The target is an acylphosphatase from an unclassified Chloroflexota bacterium.

Target sequence: MRKDSSQTTKDFVRVHIFVEGRVQGVGFRYFTLQKANLLGITGWVRNTYRGEVEILAEDTRPKLETLIGNLRQGPGGSFVSNLRIEWLDATEEFDRFSVISSN

Starting minibinder sequence: SLIDDLYLYLMELPLTPEQQRQLLEVMDAADEVVEALEARGEGVVPNARDEEEELDGIAALITFIAYERGWVPLAEILRPAIREFARERAQ

Folding the sequences together gives this model.
Amino acid sequence: MRKDSSQTTKDFVRVHIFVEGRVQGVGFRYFTLQKANLLGITGWVRNTYRGEVEILAEDTRPKLETLIGNLRQGPGGSFVSNLRIEWLDATEEFDRFSVISSN
Amino acid sequence: SLIDDLYLYLMELPLTPEQQRQLLEVMDAADEVVEALEARGEGVVPNARDEEEELDGIAALITFIAYERGWVPLAEILRPAIREFARERAQ
């Protein structure tokens, strides 16, 4: 699905998030994929070798704030102890949201 | 990826909240297997002829994991749904 071309690049931001806690092996990446897809957010999610879930996401600030709210809750079976969040300028390099390889 | 698209399709099914949680764990486990195989330059189906054959292998993997976890009702819902997903993509 293509983005609506009426939305300007000034509206888009990027967020880089590390989710800490009991967050791997509990469906967190696929929970994130579902939420991002419902919101139309682009970017990616992955596991880290330090036991975190890492997200890089781009869209409007309100949509990204909604995603962050979902991440604080996480799926059933997870426990989120902390979120490390950095806001950045968007690059608009992504055309979908994907689960990518661990790092 | 193929497994991402499959997951998004499966989450549209009328699953109970518990079945949705189970599906998340099944997909998480399945993706780890797929990732390990991809690291070796392999697909789930050795010498798969096309995407449909690889999807059959992923379906078998997903269904197997659900059965191994004792989630028989979920596995029984997933099996026909994955066949439908594969048929729709082949069109």

All structures here are computed, and the effect of each substitution is inferred from a prediction of the interface rather than measured.

Taking the starting binder as the parent, classify the predicted effect of R21T on binding to the target as increased, decreased or unchanged.

Result: Essentially unchanged. R21, in the binder's second helix, rests against G76 in a target loop, and threonine does the same. Neither arginine's length nor its charge seems necessary for this contact. The parent is kept.

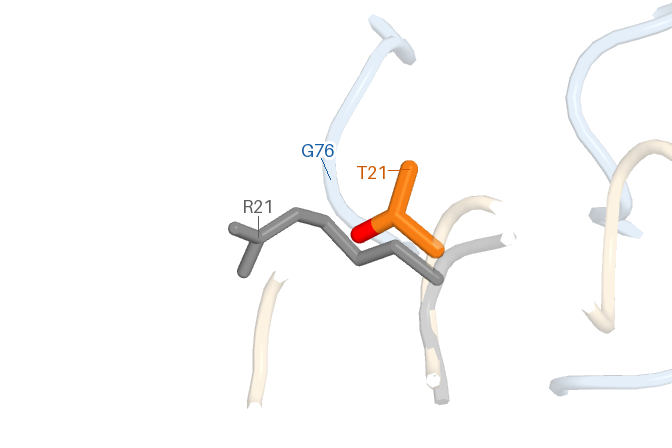
R21T beside target G76, with the old side chain in gray, the new one in orange and the target in blue. These views use one predicted model apiece and draw its polar contacts as dashes; only those that persist from model to model count as bonds in the text.

Is the E32D mutant predicted to bind the target more tightly than the parent does?

Result: No, about as tightly. E32, in the binder's second helix, only grazes target R29 and N47. The shorter aspartate forms a salt bridge with R29, but binder D28 and D31 already pair with that arginine, so further negative charge may add little. E32 stays.

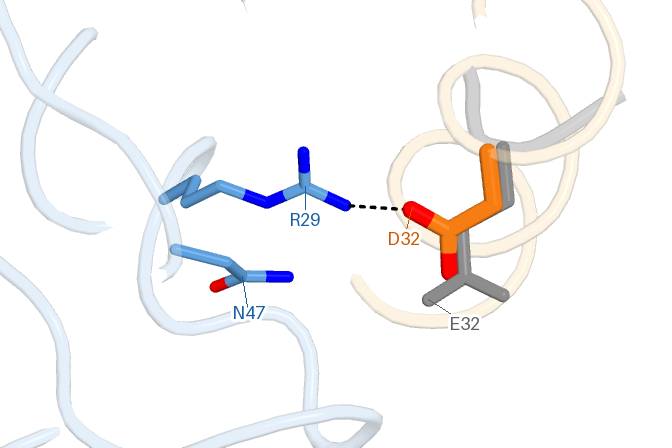
E32D with target R29 and N47.

Does E35N confer improved recognition of the target in the model?

Result: No, predicted recognition worsens. E35, further along the binder's second helix, lies against target S101 and S102 and hydrogen bonds to the side chain and backbone of S102. Asparagine, shorter and neutral, loses these contacts and merely brushes target R29. The substitution is dropped.

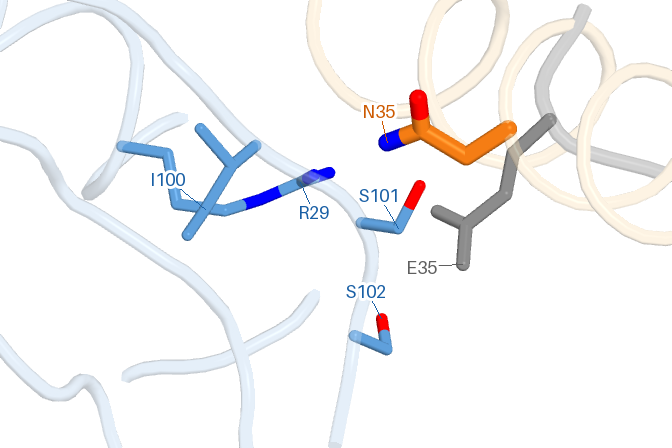
E35N with target R29, I100, S101 and S102.

Is predicted binding increased, decreased or unchanged by L24F?

Result: Increased. L24, in the binder's second helix, sits against Y30 and F31 of the target helix. Phenylalanine keeps both and also reaches target G27 and Q34, suggesting that a broad ring covers this aromatic patch better than leucine does. The gain comes even though binder D4 loses its contact with target L33 and its hydrogen bond to the V99 backbone, and binder E35 leaves target S101. This mutant becomes the parent.

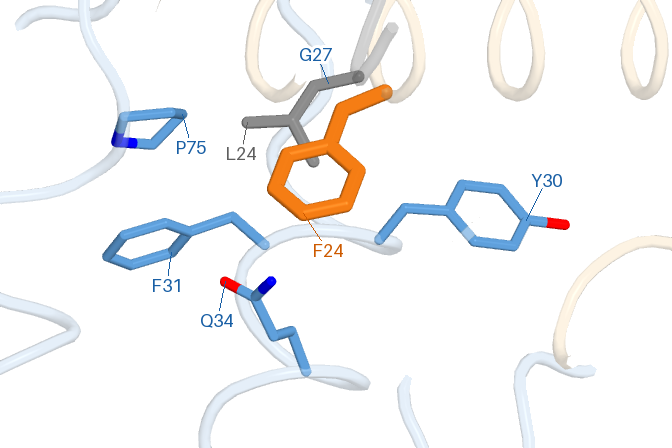
L24F among target G27, Y30, F31, Q34 and P75.

Is the E35H mutant expected to bind more tightly than this new parent?

Result: No, less tightly. Histidine gives up the hydrogen bonds from binder E35 to target S102 and finds no lasting partner in their place. Its ring appears to be a poor stand-in for a flexible carboxylate beside this target loop. The parent stands.

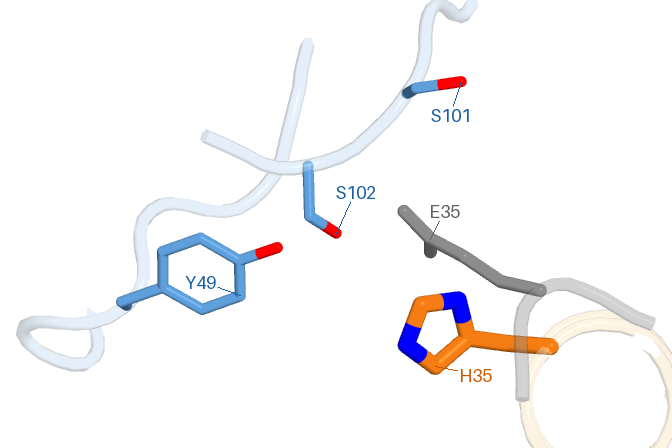
E35H near target Y49, S101 and S102.

Does the model give R21L improved recognition of the target?

Result: No, predicted recognition is about the same. Leucine keeps the contact that binder R21 makes with target G76 and adds neighboring P75. A nonpolar side chain is a reasonable match for proline, but the extra contact brings no evident benefit. R21 is retained.

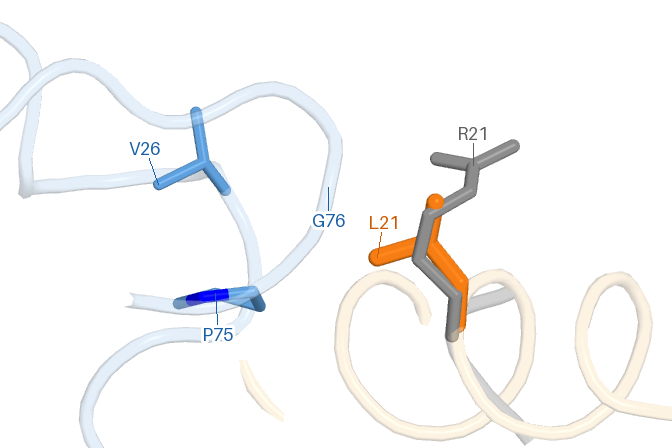
R21L with target V26, P75 and G76.

Classify the modelled effect of E35G on binding as increased, decreased or unchanged.

Result: Essentially unchanged. Glycine at binder position 35 loses the hydrogen bonds to target S102 and makes no stable contact. Elsewhere, binder D4 gains hydrogen bonds to target Y30 and the V99 backbone, and binder Y7 gains one to the Y30 backbone. These may compensate, but the S102 bonds are evidently dispensable, so their loss alone cannot account for the asparagine and histidine results. The parent keeps E35.

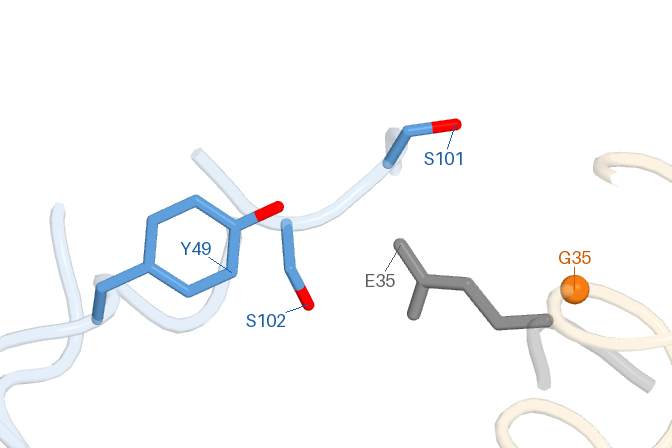
E35G near target Y49, S101 and S102.

Is the I3M mutant predicted to bind more tightly than the parent?

Result: Yes, more tightly. I3, in the binder's first helix, has no persistent contact with the target, and methionine only skims target Y30. More changes nearby: binder D4 regains target L33 and its hydrogen bond to the V99 backbone, and binder Y7 now meets L33 too. The flexible, unbranched side chain may help this helix settle against the target. I3M joins L24F in the parent.

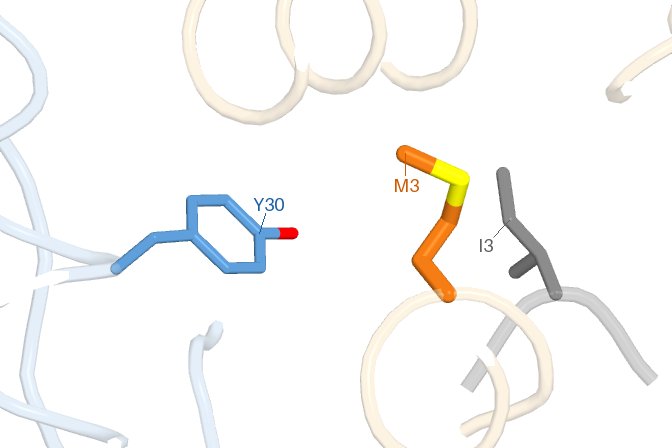
I3M beside target Y30.

Is M3Y expected to improve recognition of the target?

Result: No, predicted recognition worsens. Like methionine, tyrosine at binder position 3 only grazes target Y30. Binder D4 gains a hydrogen bond to target S98, but the salt bridge from binder D5 to target R96 disappears, as do the contacts of binder M11 with target L38 and binder F24 with target P75. The rigid ring may shift how the binder sits. M3 stays.

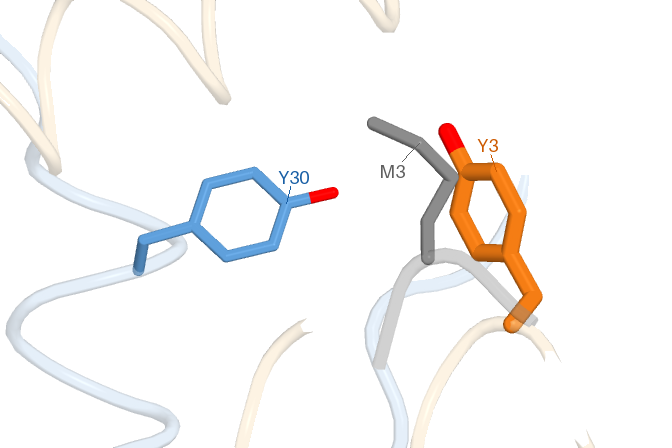
M3Y beside target Y30.

Does D28E leave predicted binding increased, decreased or unchanged?

Result: Greatly decreased. D28, in the binder's second helix, hydrogen bonds to the backbone of target V26 and G27 and forms a salt bridge with target R29. In acylphosphatases, this loop and arginine cradle the substrate's phosphate.

Glutamate keeps the salt bridge and extends the backbone hydrogen bonding from target G25 through R29, while binder E35 loses some contact with target S102. These contacts do not explain so large a drop. Possibly the longer side chain enters the loop only at a cost to the surrounding fit. D28 is kept.

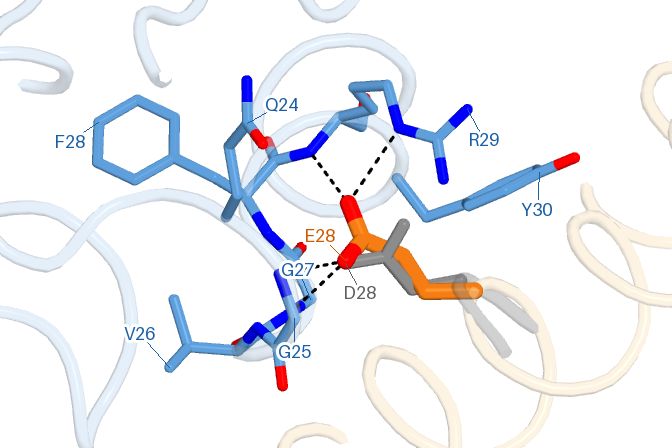
D28E with the target segment from Q24 to Y30.

Does the S1D mutant bind more tightly than the parent in the model?

Result: No, it is predicted to bind less tightly. S1, at the binder's amino terminus, just brushes target R96, and aspartate forms no salt bridge there despite its complementary charge. Binder M11 trades target L38 for L33, while binder Y7 loses target L33 and Q34. A disturbed first helix may be the cause. The substitution is discarded.

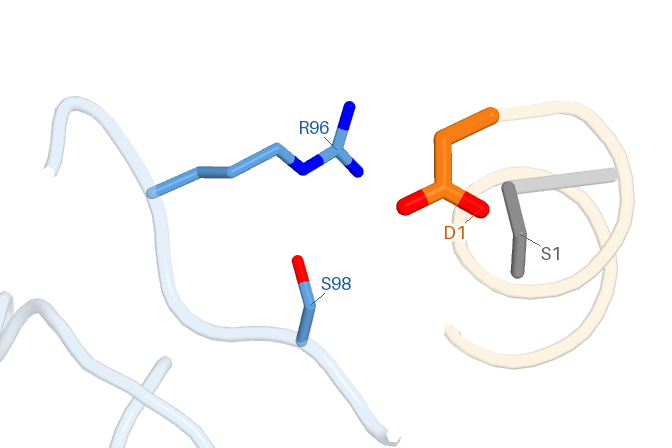
S1D near target R96 and S98.

Does E25S confer better predicted recognition of the target?

Result: No, predicted recognition worsens. E25, in the binder's second helix, leans against V26 in the target loop. Serine loses that contact and only skims target G27, although binder D28 gains a hydrogen bond to the target G25 backbone. Serine may be too small to cover this side of the loop. E25 remains.

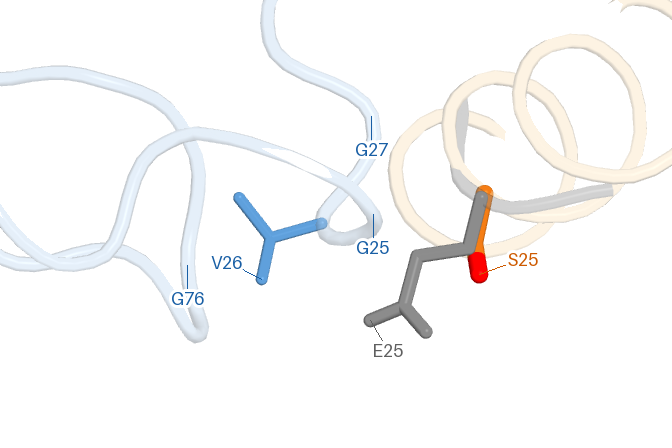
E25S with target G25, V26, G27 and G76.

Classify the expected effect of E32Q on binding as increased, decreased or unchanged.

Result: Essentially unchanged. Glutamine removes the charge at binder position 32 but stays in light contact with target R29 and N47, and also brushes G25. Together with E32D, this suggests a peripheral position where neither charge nor a salt bridge matters much. The parent stands.

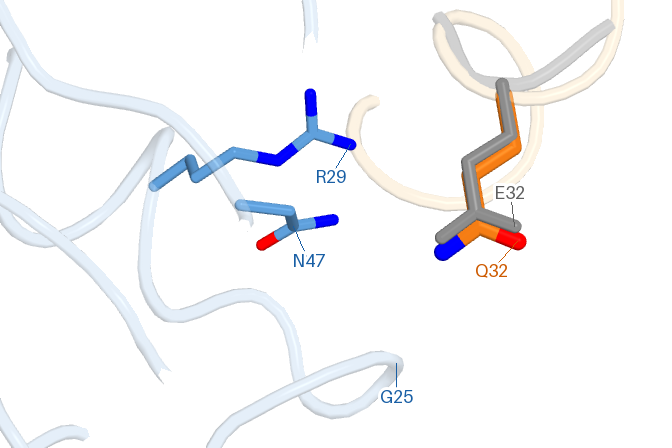
E32Q with target G25, R29 and N47.

Is tighter binding predicted for the R21F mutant than for the parent?

Result: No, binding is predicted to be weaker. Phenylalanine keeps binder R21's contact with target G76 and adds G77. Binder D4 comes to rest against target V99, but binder E25 loses target V26. Since threonine and leucine are tolerated here, the likelier problem is the bulk of a rigid ring rather than the lost charge. R21 stays.

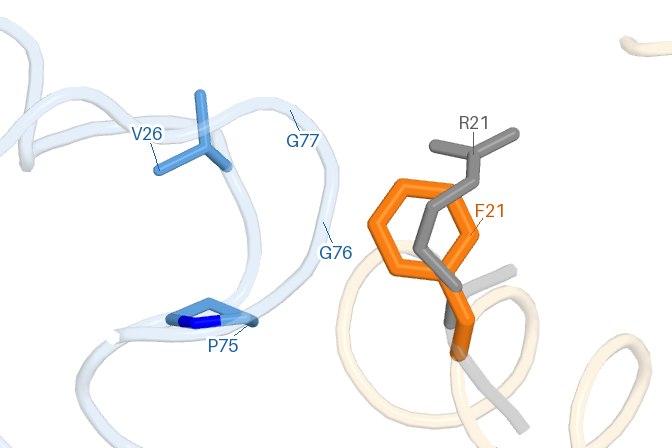
R21F with target V26, P75, G76 and G77.

Is recognition of the target predicted to improve with D28I?

Result: No, predicted recognition is far worse. The model cannot place this mutant on the target with confidence, so its contacts cannot be read. Isoleucine can neither replace binder D28's side-chain hydrogen bonds to the target loop nor pair with target R29. As glutamate also fares badly, the site appears to require aspartate's short reach as well as its charge. The parent is retained.

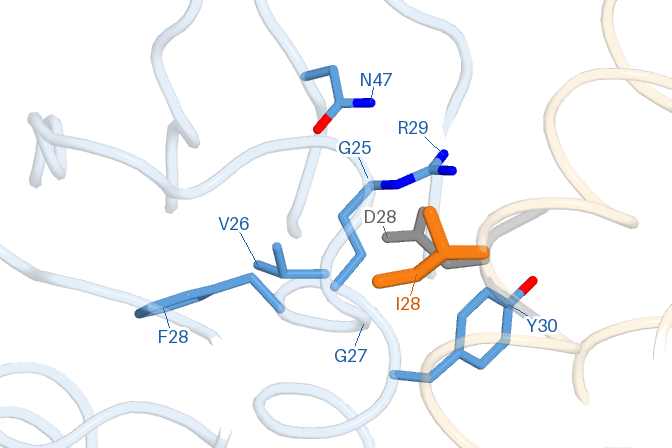
D28I, laid onto the parent's pose, with target G25 to Y30 and N47.

Is modelled binding increased, decreased or unchanged by E25F?

Result: Essentially unchanged. Phenylalanine exchanges binder E25's contact with target V26 for one with G25. Given the serine result, this position seems to need enough side chain to lie against the loop, without requiring a charge or V26 in particular. The substitution is not carried forward.

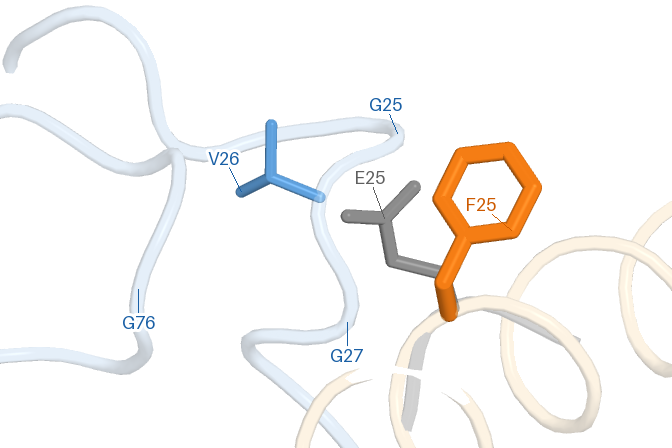
E25F with target G25, V26, G27 and G76.

Is the D31F mutant expected to bind more tightly than the parent does?

Result: No, about as tightly. D31, in the binder's second helix, forms a salt bridge with target R29 and both touches and hydrogen bonds to target Y30. Phenylalanine gives up the polar bonds but lies against target Y30, V99, I100 and S101. Binder D28 also loses its hydrogen bond to the target V26 backbone. The added nonpolar contact may roughly offset these losses. The parent keeps D31.

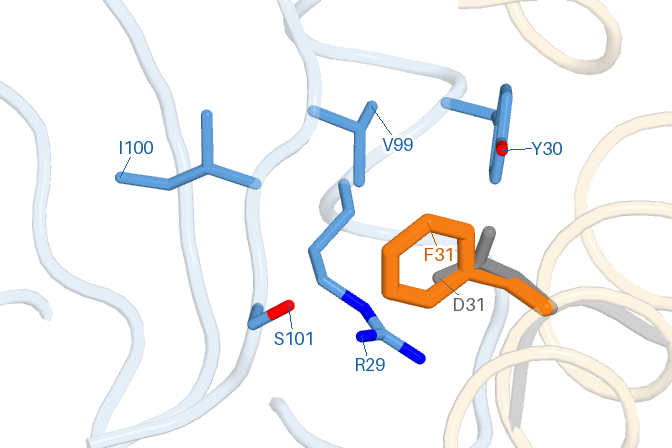
D31F among target R29, Y30, V99, I100 and S101.

Does M27F confer improved recognition of the target in the model?

Result: Yes, predicted recognition improves. M27, in the binder's second helix, rests against target Y30, and phenylalanine has the same partner, now with one aromatic residue against another. Binder Y7 gains a hydrogen bond to the Y30 backbone, and binder D28 gains contact with target G25 and a hydrogen bond to its backbone. Binder M11 loses target L38, and binder D31 loses its hydrogen bond to Y30. A firmer fit around Y30 plausibly outweighs these losses. M27F joins I3M and L24F in the parent.

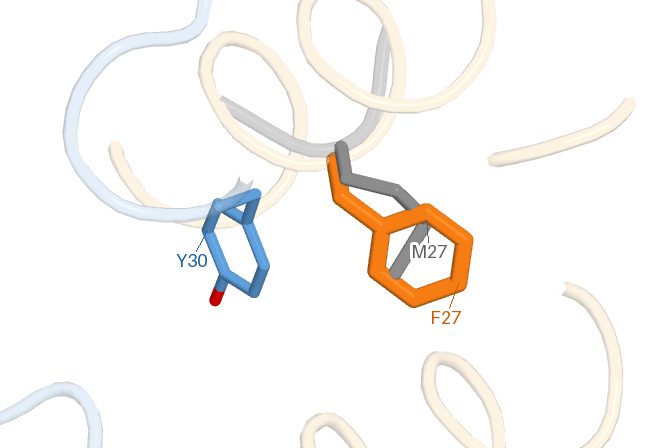
M27F beside target Y30.

Classify the predicted effect of D4V on binding as increased, decreased or unchanged.

Result: Essentially unchanged. D4, in the binder's first helix, touches target L33 and hydrogen bonds to the backbone of V99 in a target strand. Valine keeps only the L33 contact, which suits its nonpolar side chain. Binder D31 recovers its hydrogen bond to target Y30, while binder Y7, D28 and D31 lose some contact with target Q34, G25 and R29, respectively. The V99 bond appears dispensable, and the parent stands.

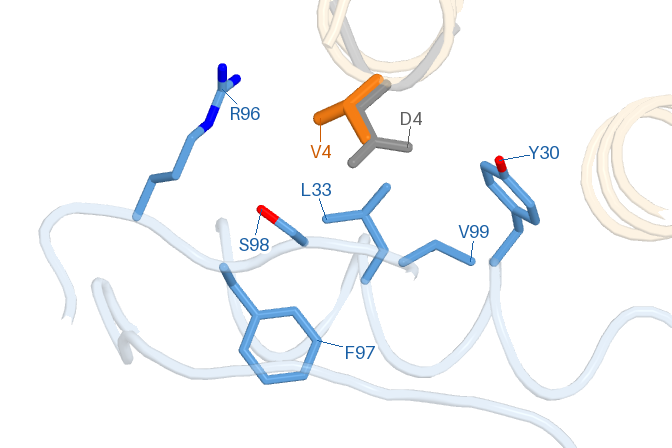
D4V with target Y30, L33 and R96 to V99.

The best design overall combines I3M, L24F and M27F. Its modelled interface is confident, and it is predicted to bind far better than the starting binder.

Final sequence: SLMDDLYLYLMELPLTPEQQRQLFEVFDAADEVVEALEARGEGVVPNARDEEEELDGIAALITFIAYERGWVPLAEILRPAIREFARERAQ

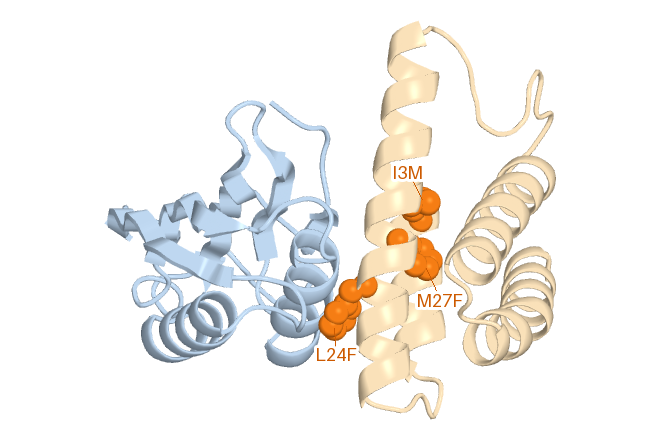
The final complex, with the target in pale blue, the binder in pale orange and the side chains that differ from the start as orange spheres.

Above all, the predictions favor aspartate at binder position 28, where it engages the backbone of target G25, V26 and G27 and pairs with R29. Both the longer glutamate and the nonpolar isoleucine are heavily penalized. Beside this anchor, they favor phenylalanine at binder positions 24 and 27, the former spanning target Y30, F31, Q34 and P75 and the latter resting against Y30.

In the first helix, methionine is preferred to isoleucine or tyrosine at binder position 3, probably for its effect on neighboring contacts. Binder Y7 and L8 cover the target helix around L33, and binder D5 pairs with target R96, though none of these is tested by substitution.

The remaining positions allow more choice. Binder position 4 accepts aspartate or valine, 31 aspartate or phenylalanine, and 32 either acid or glutamine. Position 21 takes arginine, threonine or leucine, 25 glutamate or phenylalanine, and 35 glutamate or glycine. The predictions argue against aspartate at binder position 1, phenylalanine at 21, serine at 25, and asparagine or histidine at 35. They do not reward extra hydrogen bonds or salt bridges for their own sake, and instead favor a short acid in the target's loop with well-fitted aromatic side chains around its Y30.